# Tuning a nanobody against a rhodanese domain

The target is a rhodanese domain-containing protein from Cytophagia.

Target sequence: MQKNTFTDISLSEMQQLRSNTDTVVVDVRESWEFEEFNEGGINIPLADIRQKRDLLDPFQTIIVICTNGVRSKVAAMDYCRVPEWADKKILHVKGGIIESV

Starting nanobody, numbered sequentially: QVQLQESGGGLVQAGGSLRLSCAASGRTSSLAAIGWFRQAPGKEREFVTAILLKIDLTNYADSVKGRFTISRDNAKNTAYLQMNSLKPEDTAVYYCAGSETNTGFREPYFDYWGQGTQVTVSS

Modelled complex:
Amino acid sequence: MQKNTFTDISLSEMQQLRSNTDTVVVDVRESWEFEEFNEGGINIPLADIRQKRDLLDPFQTIIVICTNGVRSKVAAMDYCRVPEWADKKILHVKGGIIESV
Amino acid sequence: QVQLQESGGGLVQAGGSLRLSCAASGRTSSLAAIGWFRQAPGKEREFVTAILLKIDLTNYADSVKGRFTISRDNAKNTAYLQMNSLKPEDTAVYYCAGSETNTGFREPYFDYWGQGTQVTVSS
Repeated sequence: MQKNTFTDISLSEMQQLRSNTDTVVVDVRESWEFEEFNEGGINIPLADIRQKRDLLDPFQTIIVICTNGVRSKVAAMDYCRVPEWADKKILHVKGGIIESV
Repeated sequence: QVQLQESGGGLVQAGGSLRLSCAASGRTSSLAAIGWFRQAPGKEREFVTAILLKIDLTNYADSVKGRFTISRDNAKNTAYLQMNSLKPEDTAVYYCAGSETNTGFREPYFDYWGQGTQVTVSS
């Protein structure tokens, strides 16, 4: 069974939802961007998301973020296509760190 | 709620080693991450390292990479900071911190803090 879509959320909703051991925030920006500033979570640059996919297996909810939502939308779409993850909730921060309201 | 208590601080000569412990008690099943921060006199508290408990993913500040190691003992609800090759600039109060979120570097995502333990590295 293939997951068809992810759900868009705000940055504010991300902060409310993440207080949960089964939820992880994945920032898909480059490491230098994450080190300069971030909204927490773990950093998996977009180019590495398939290579590092197994890190996310234990989480039931994956929230993906980047600067403005462009890179993270790509990651969210890729995560929705993982057959083993059909039961996971994939959430995307629309507008990212800078443009989300 | 969660209570955190550090131990293991002290005076050590440069090049030496110390191991800090952080004992967690209370509602420890709600913890997603444990970290260590430090604050030197006259400076802001800074991130040292953290571990995400579900996946054992660790992150280190550049200034301590290769010298410090975070670990934990699930059975004892205890996290450890092994500090090797200590330098005078490592002198600080070291704080254990806990979070209910899977978080890395930013202080606002750590909700629980210990009282701190002094580490002094003499030259």

All structures and binding effects here are computed, not measured.

## CDR3 and the target's Arg18 to Val24 stretch

The predicted binding change for L57S+T101H+N102D+T103A is a large decrease. Originally, binder Asn102 hydrogen-bonds to the backbone of target Thr21 and Thr23, while binder Leu57 and Thr101 rest on target Ile42 and Arg18, respectively. Aspartate lacks asparagine's hydrogen-bond donor, a possible cost, but the mutant has no reliable pose to inspect. The starting design remains the template, the best design so far.

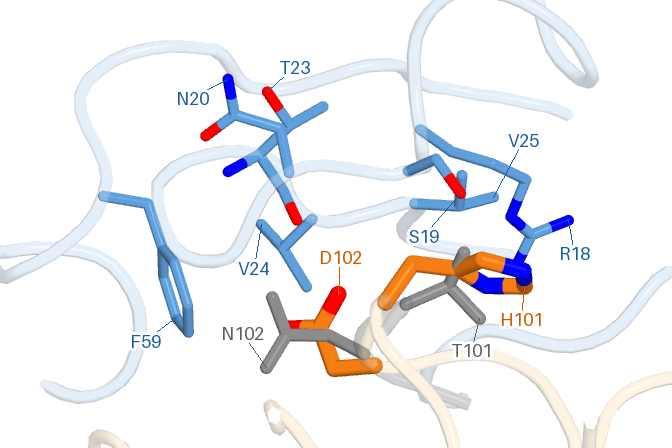
N102D and T101H are overlaid on the earlier pose near target Arg18 and Thr23, with old side chains gray, new ones orange and target residues blue. Each close-up shows one of several predicted models, with close polar atoms joined by dashes; the text goes by what most predictions agree on, which may be fewer bonds.

## Along the target's Asn38 to Ile42 stretch

What L52I+Y109F does to predicted binding is improve it. Binder Phe109 keeps tyrosine's packing against target Arg18, Glu39 and Gly40 without its hydrogen bond to the Glu39 backbone, so the hydroxyl seems dispensable. Binder residue 52 only grazes target Ile42 either way. The contacts leave the gain unexplained, and both mutations enter the template.

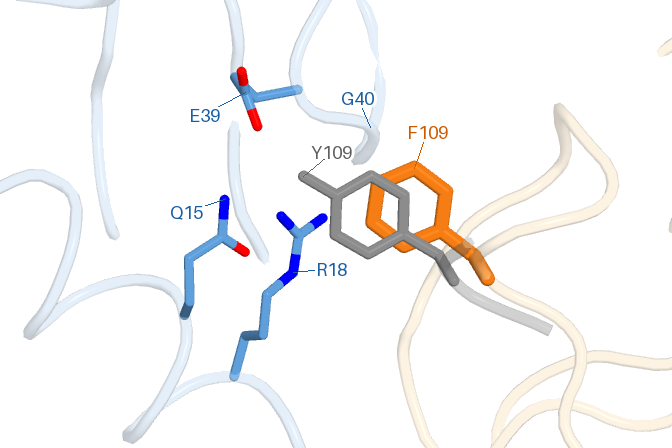
Y109F is shown beside target Arg18, Glu39 and Gly40.

On this prediction, F105T would make binding stronger. In the template, CDR3's Phe105 merely brushes target Asn38, whereas threonine settles against target Phe34 and Gly40. Binder Gly104 also gains a backbone hydrogen bond with target Gly41, suggesting that the smaller neighbor lets the loop seat better. Thr105 is kept.

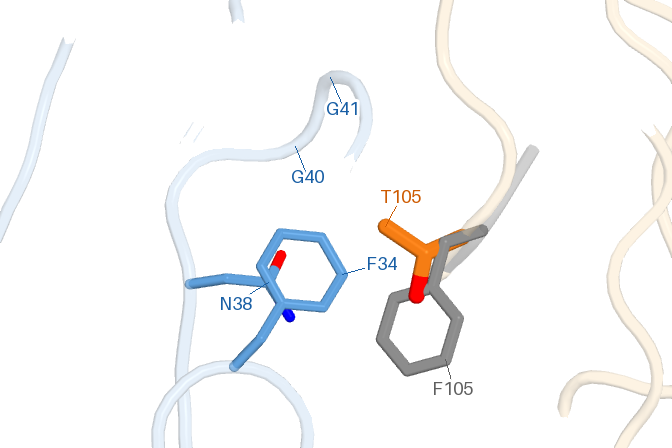
F105T is shown with target Phe34, Asn38 and Gly40.

Per the model, L57V+R106N probably lowers affinity sharply. CDR2's Leu57 lies against target Ile42 and Leu55, while binder Arg106 hardly reaches target Asn38. Valine may be too short for that hydrophobic patch, though the mutant cannot be placed confidently and either mutation could be responsible.

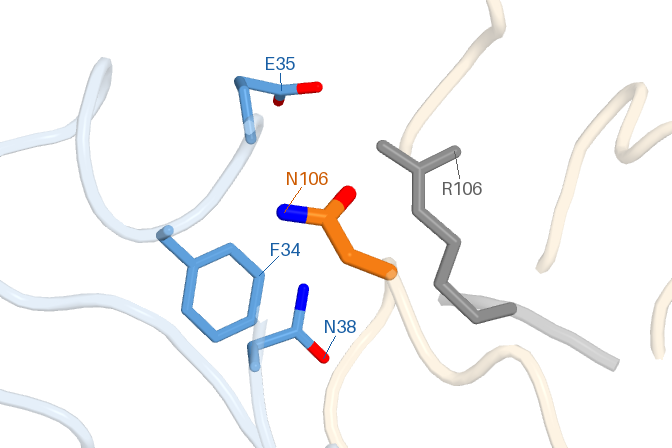
R106N is overlaid on the earlier pose near target Phe34, Glu35 and Asn38.

## Around the target's Asn20 and Thr21

Once L31F+I52M+E100D+G104Y is made, the predicted interaction is undermined. Binder Tyr104 trades glycine's bond with target Gly41 for one to the Asn43 backbone and adds packing on target Phe34 and Ile42. However, binder residue 100 loses its backbone bond with target Asn20, and binder Ala32 and Lys54 stop packing against target Thr21. These losses may outweigh the gains.

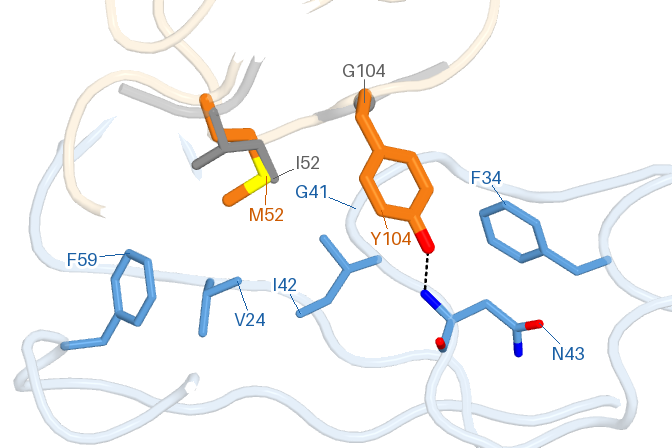
G104Y and I52M are shown with target Phe34, Ile42 and Asn43.

S29F makes predicted binding much weaker. CDR1's Ser29 only skims target Thr21, and phenylalanine finds no lasting partner. Elsewhere, hydrogen bonds to the backbone of target Asn20 and Gly41 disappear, so the bulky ring may disturb how the loops sit.

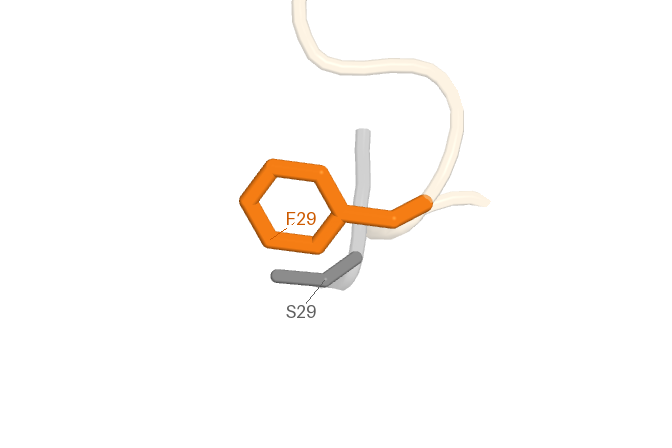
S29F is shown with no target residue close enough to draw.

## The target's Arg18 and Phe59 patches

The computed effect of N102Y+F109W is a large drop in binding. Both mutations enlarge side chains that already fit: binder Asn102 against target Val24 and Phe59, and binder Phe109 against target Arg18, Glu39 and Gly40. No dependable pose emerges, but crowding or the loss of asparagine's hydrogen bonds is plausible.

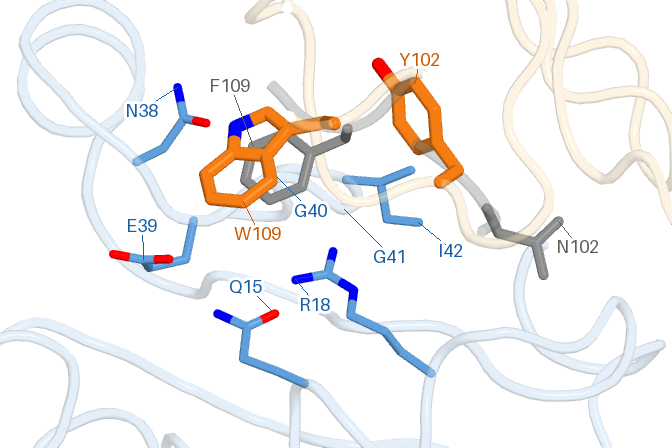
N102Y and F109W are overlaid on the earlier pose near target Arg18, Glu39 and Gly40.

Relative to the template, T101I greatly reduces predicted binding. Binder Thr101 leans on target Arg18 and Ser19, and isoleucine replaces its hydroxyl with a larger hydrocarbon group. The mutant's placement is uncertain, so contacts cannot say why this template takes the swap badly.

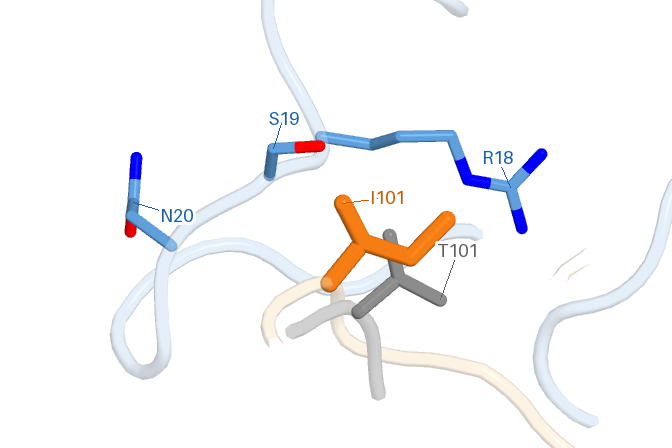
T101I is overlaid on the earlier pose beside target Arg18, Ser19 and Asn20.

On this prediction, I55P would make binding far weaker. CDR2's Ile55 covers a hydrophobic patch formed by target Leu55, Pro58 and Phe59. Proline offers less reach and constrains the backbone, which may be why no convincing pose appears.

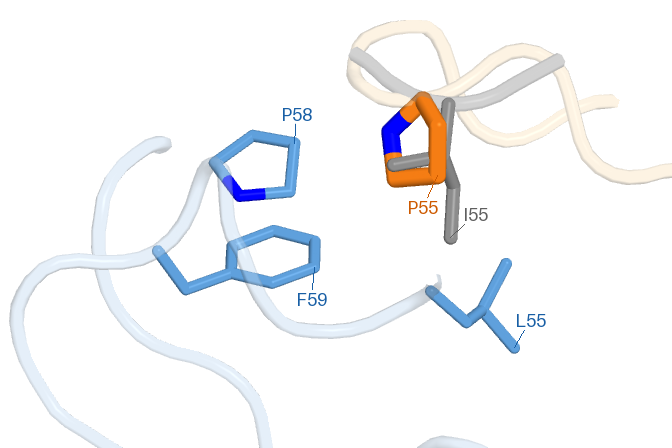
I55P is overlaid on the earlier pose against target Leu55, Pro58 and Phe59.

## CDR3's bonds to the target backbone

Per the model, E100T+T103Q+T105F+F109Y probably cuts affinity steeply. In the template, binder Glu100 and Thr103 bond to the backbone of target Asn20 and Gly41, respectively. This mutant alters both and restores two starting residues, including the Phe105 that threonine outperformed. Without a trustworthy pose, the effects cannot be separated.

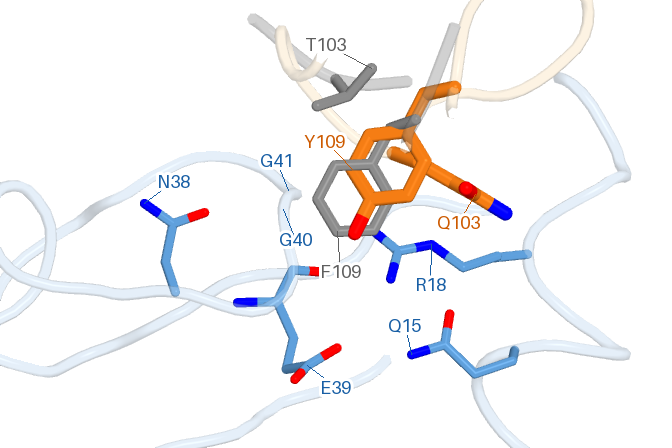
F109Y and T103Q are shown with target Arg18, Glu39 and Gly41.

Once E100L+N102F is made, the modelled interaction is severely undermined. Binder Glu100 bonds to target Asn20 through its backbone, which leucine could in principle also do. Phenylalanine, though, cannot replace the binder's Asn102 amide beside target Thr21 and Thr23. That makes it the likelier culprit, although the pose is unresolved.

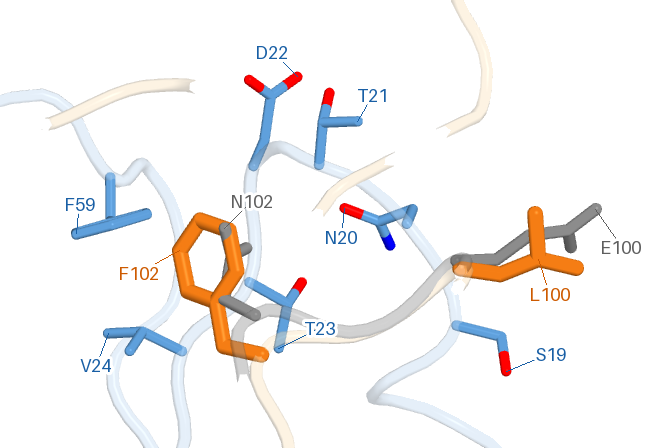
N102F and E100L are overlaid on the earlier pose near target Asn20, Thr21 and Thr23.

## Packing against the target's Pro58, Thr21 and Phe34

I55W makes predicted binding much weaker. Tryptophan is hydrophobic, like the binder isoleucine that sits on target Leu55, Pro58 and Phe59, yet it yields no clear pose. Together with the proline result, this suggests that the patch is selective about shape.

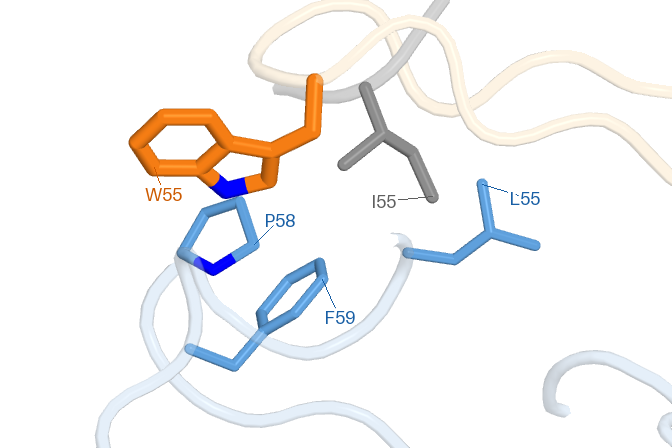
I55W is shown with target Leu55, Pro58 and Phe59.

The expected binding change for A32L is a steep decrease. CDR1's Ala32 sets its lone methyl group against target Thr21. The mutant cannot be positioned reliably, perhaps because that gap has no room for leucine.

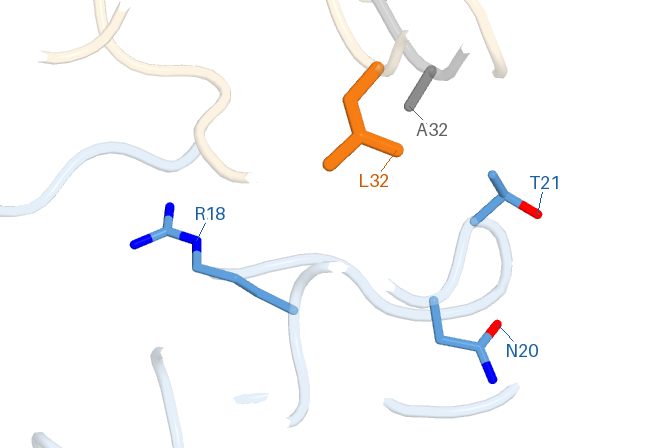
A32L is shown near target Arg18, Asn20 and Thr21.

What T105I does to predicted binding is reduce it greatly. Binder Thr105 nestles against target Phe34 and Gly40, while the isoleucine mutant has no settled pose. Since threonine also beats phenylalanine here, small size or polarity seems to matter.

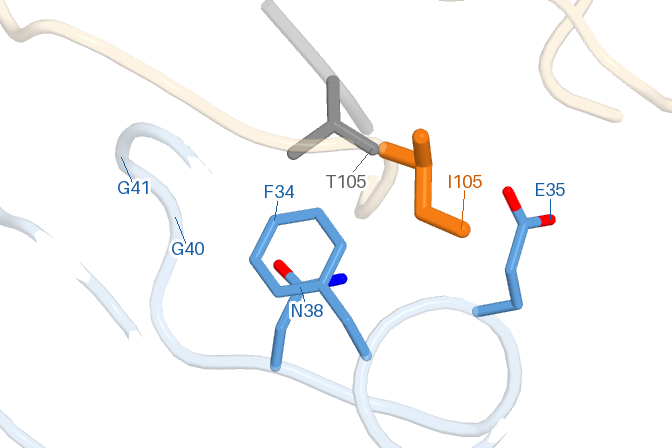
T105I is shown with target Phe34, Asn38 and Gly40.

## Around the target's Glu39 and Gly41

On this prediction, P108R would strengthen binding. CDR3's Pro108 has no consistent contact with the target, but arginine forms a salt bridge with target Glu39. The charge pair apparently outweighs losing binder Gly104's backbone bond with target Gly41 and binder Thr105's packing on target Phe34. Arg108 joins the template.

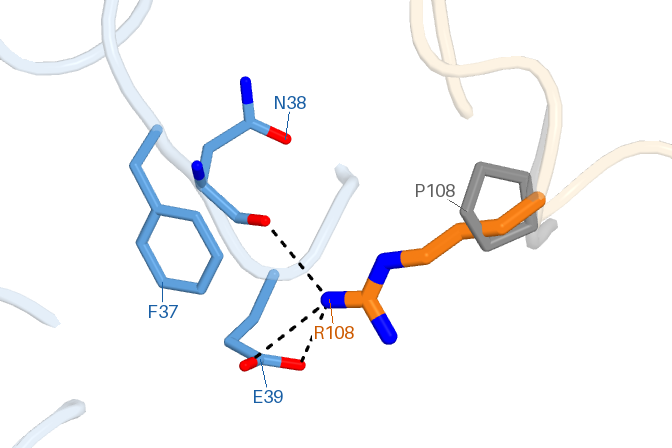
P108R is shown beside target Phe37, Asn38 and Glu39.

Per the model, S30R+L57N+T103S+G104E probably lowers affinity. Binder Ser103 and Glu104 turn glancing contacts into hydrogen bonds with the target's Gly41 backbone, and Ser103 also bonds to target Arg18. Meanwhile, binder residue 57 shifts from target Ile42 to Leu55, and binder Glu100 loses its bond with target Asn20. The new polar contacts seem not to repay those disruptions.

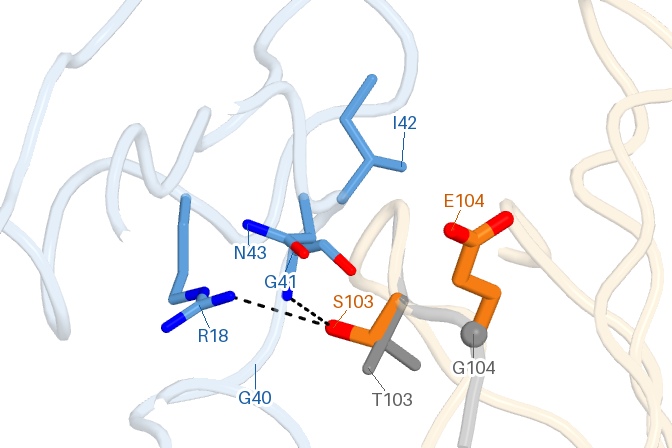
T103S and G104E are shown with target Arg18, Gly41 and Ile42.

With R108Y+F109W in place, the predicted interaction is badly undermined. Binder Trp109 keeps phenylalanine's contacts and adds target Gln15, but binder Tyr108 holds on to nothing. Losing the salt bridge to target Glu39 is a plausible cause, though the backbone bond with target Asn20 also goes.

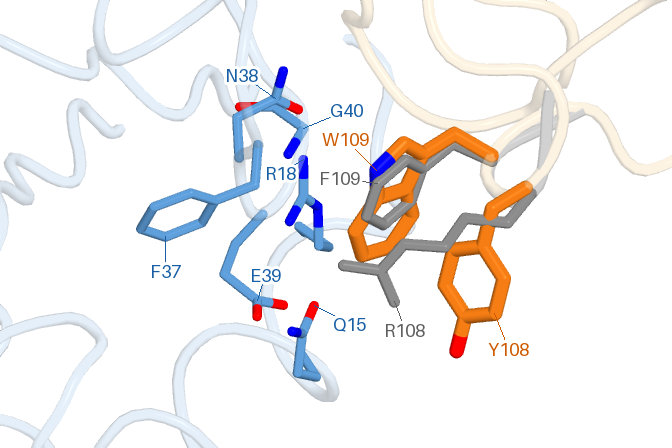
F109W and R108Y are shown with target Gln15, Arg18 and Glu39.

## The target's Phe59, Ile42 and Phe34

K54R+I55V+L57R+N102H makes computed binding far weaker. In the template, binder Lys54 forms a salt bridge with target Asp22 and lies along target Thr21, Pro58 and Phe59. Arginine keeps that charge, but the other mutations shorten binder Ile55, put a charge beside target Ile42 and remove binder Asn102's amide. No credible pose is available to apportion blame.

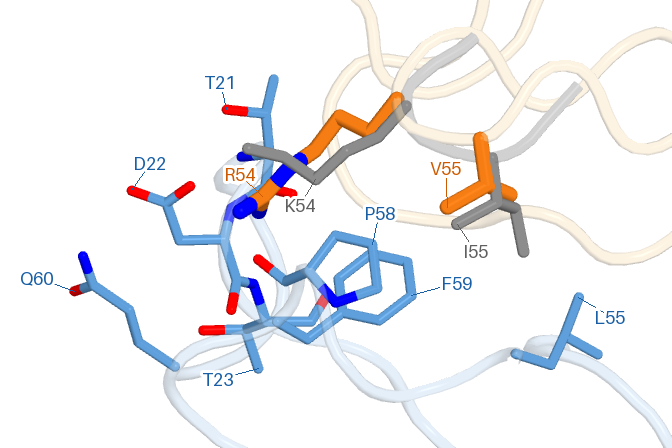
K54R and I55V are overlaid on the earlier pose near target Asp22, Pro58 and Phe59.

The predicted binding change for I52V+T101I+G104I+R106G is an increase. Where binder Gly104 only brushed target Gly41, isoleucine makes a backbone hydrogen bond and packs against target Phe34 and Ile42. Binder Thr105 regains target Phe34, binder Val52 touches the target only lightly, and binder Gly106 gives up arginine's contact with target Asn38.

Binder Ile101 keeps threonine's partners, target Arg18 and Ser19. T101I fared very poorly alone in an earlier template, so its effect seems to depend on context. The hydrophobic packing at 104 may explain the gain, but no mutant isolates it. All four mutations are kept.

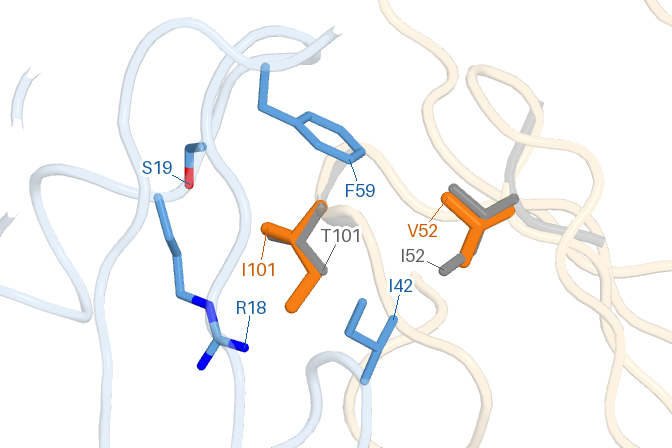
T101I and I52V are shown with target Arg18, Ser19, Ile42 and Phe59.

## The whole interface

The best design carries L52V+T101I+G104I+F105T+R106G+P108R+Y109F. It has a confidently modelled interface and is predicted to bind far better than the starting nanobody.

Final sequence: QVQLQESGGGLVQAGGSLRLSCAASGRTSSLAAIGWFRQAPGKEREFVTAIVLKIDLTNYADSVKGRFTISRDNAKNTAYLQMNSLKPEDTAVYYCAGSEINTITGERFFDYWGQGTQVTVSS

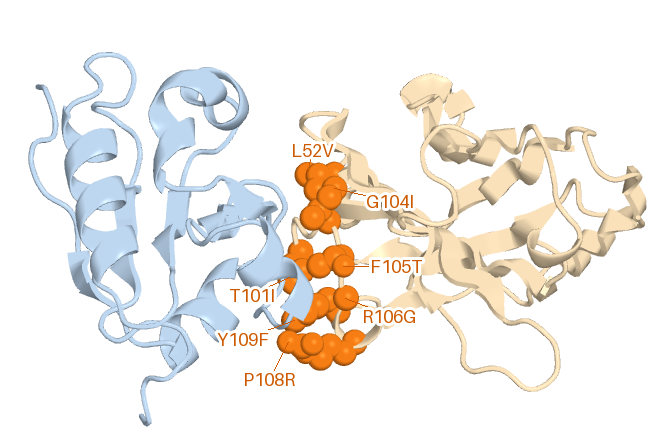
The final complex is shown with the target pale blue, the binder pale orange and side chains that differ from the start as orange spheres.

The predictions favor a CDR3 that hydrogen-bonds to the target's backbone through Asn102, Thr103 and the main chain of residue 104. Around those bonds, they favor a hydrophobic Ile104 against target Phe34 and Ile42, a compact Thr105, a positive Arg108 and a Phe109 ring over target Glu39 and Gly40. Arg108 first pairs with target Glu39 but bonds to the target's Asn38 backbone in the final model. Support for Ile104 and Phe109 comes only from combined mutations.

In CDR2, the predictions favor keeping Lys54 opposite target Asp22, with aliphatic Ile55 and Leu57 on the hydrophobic surface of target Ile42, Leu55, Pro58 and Phe59. They argue against bulk at binder positions 29, 32 and 105, and against proline or tryptophan at 55. Binder Asn102 also looks worth preserving, since every mutant that replaces it is predicted to bind far worse, although each carries other mutations too.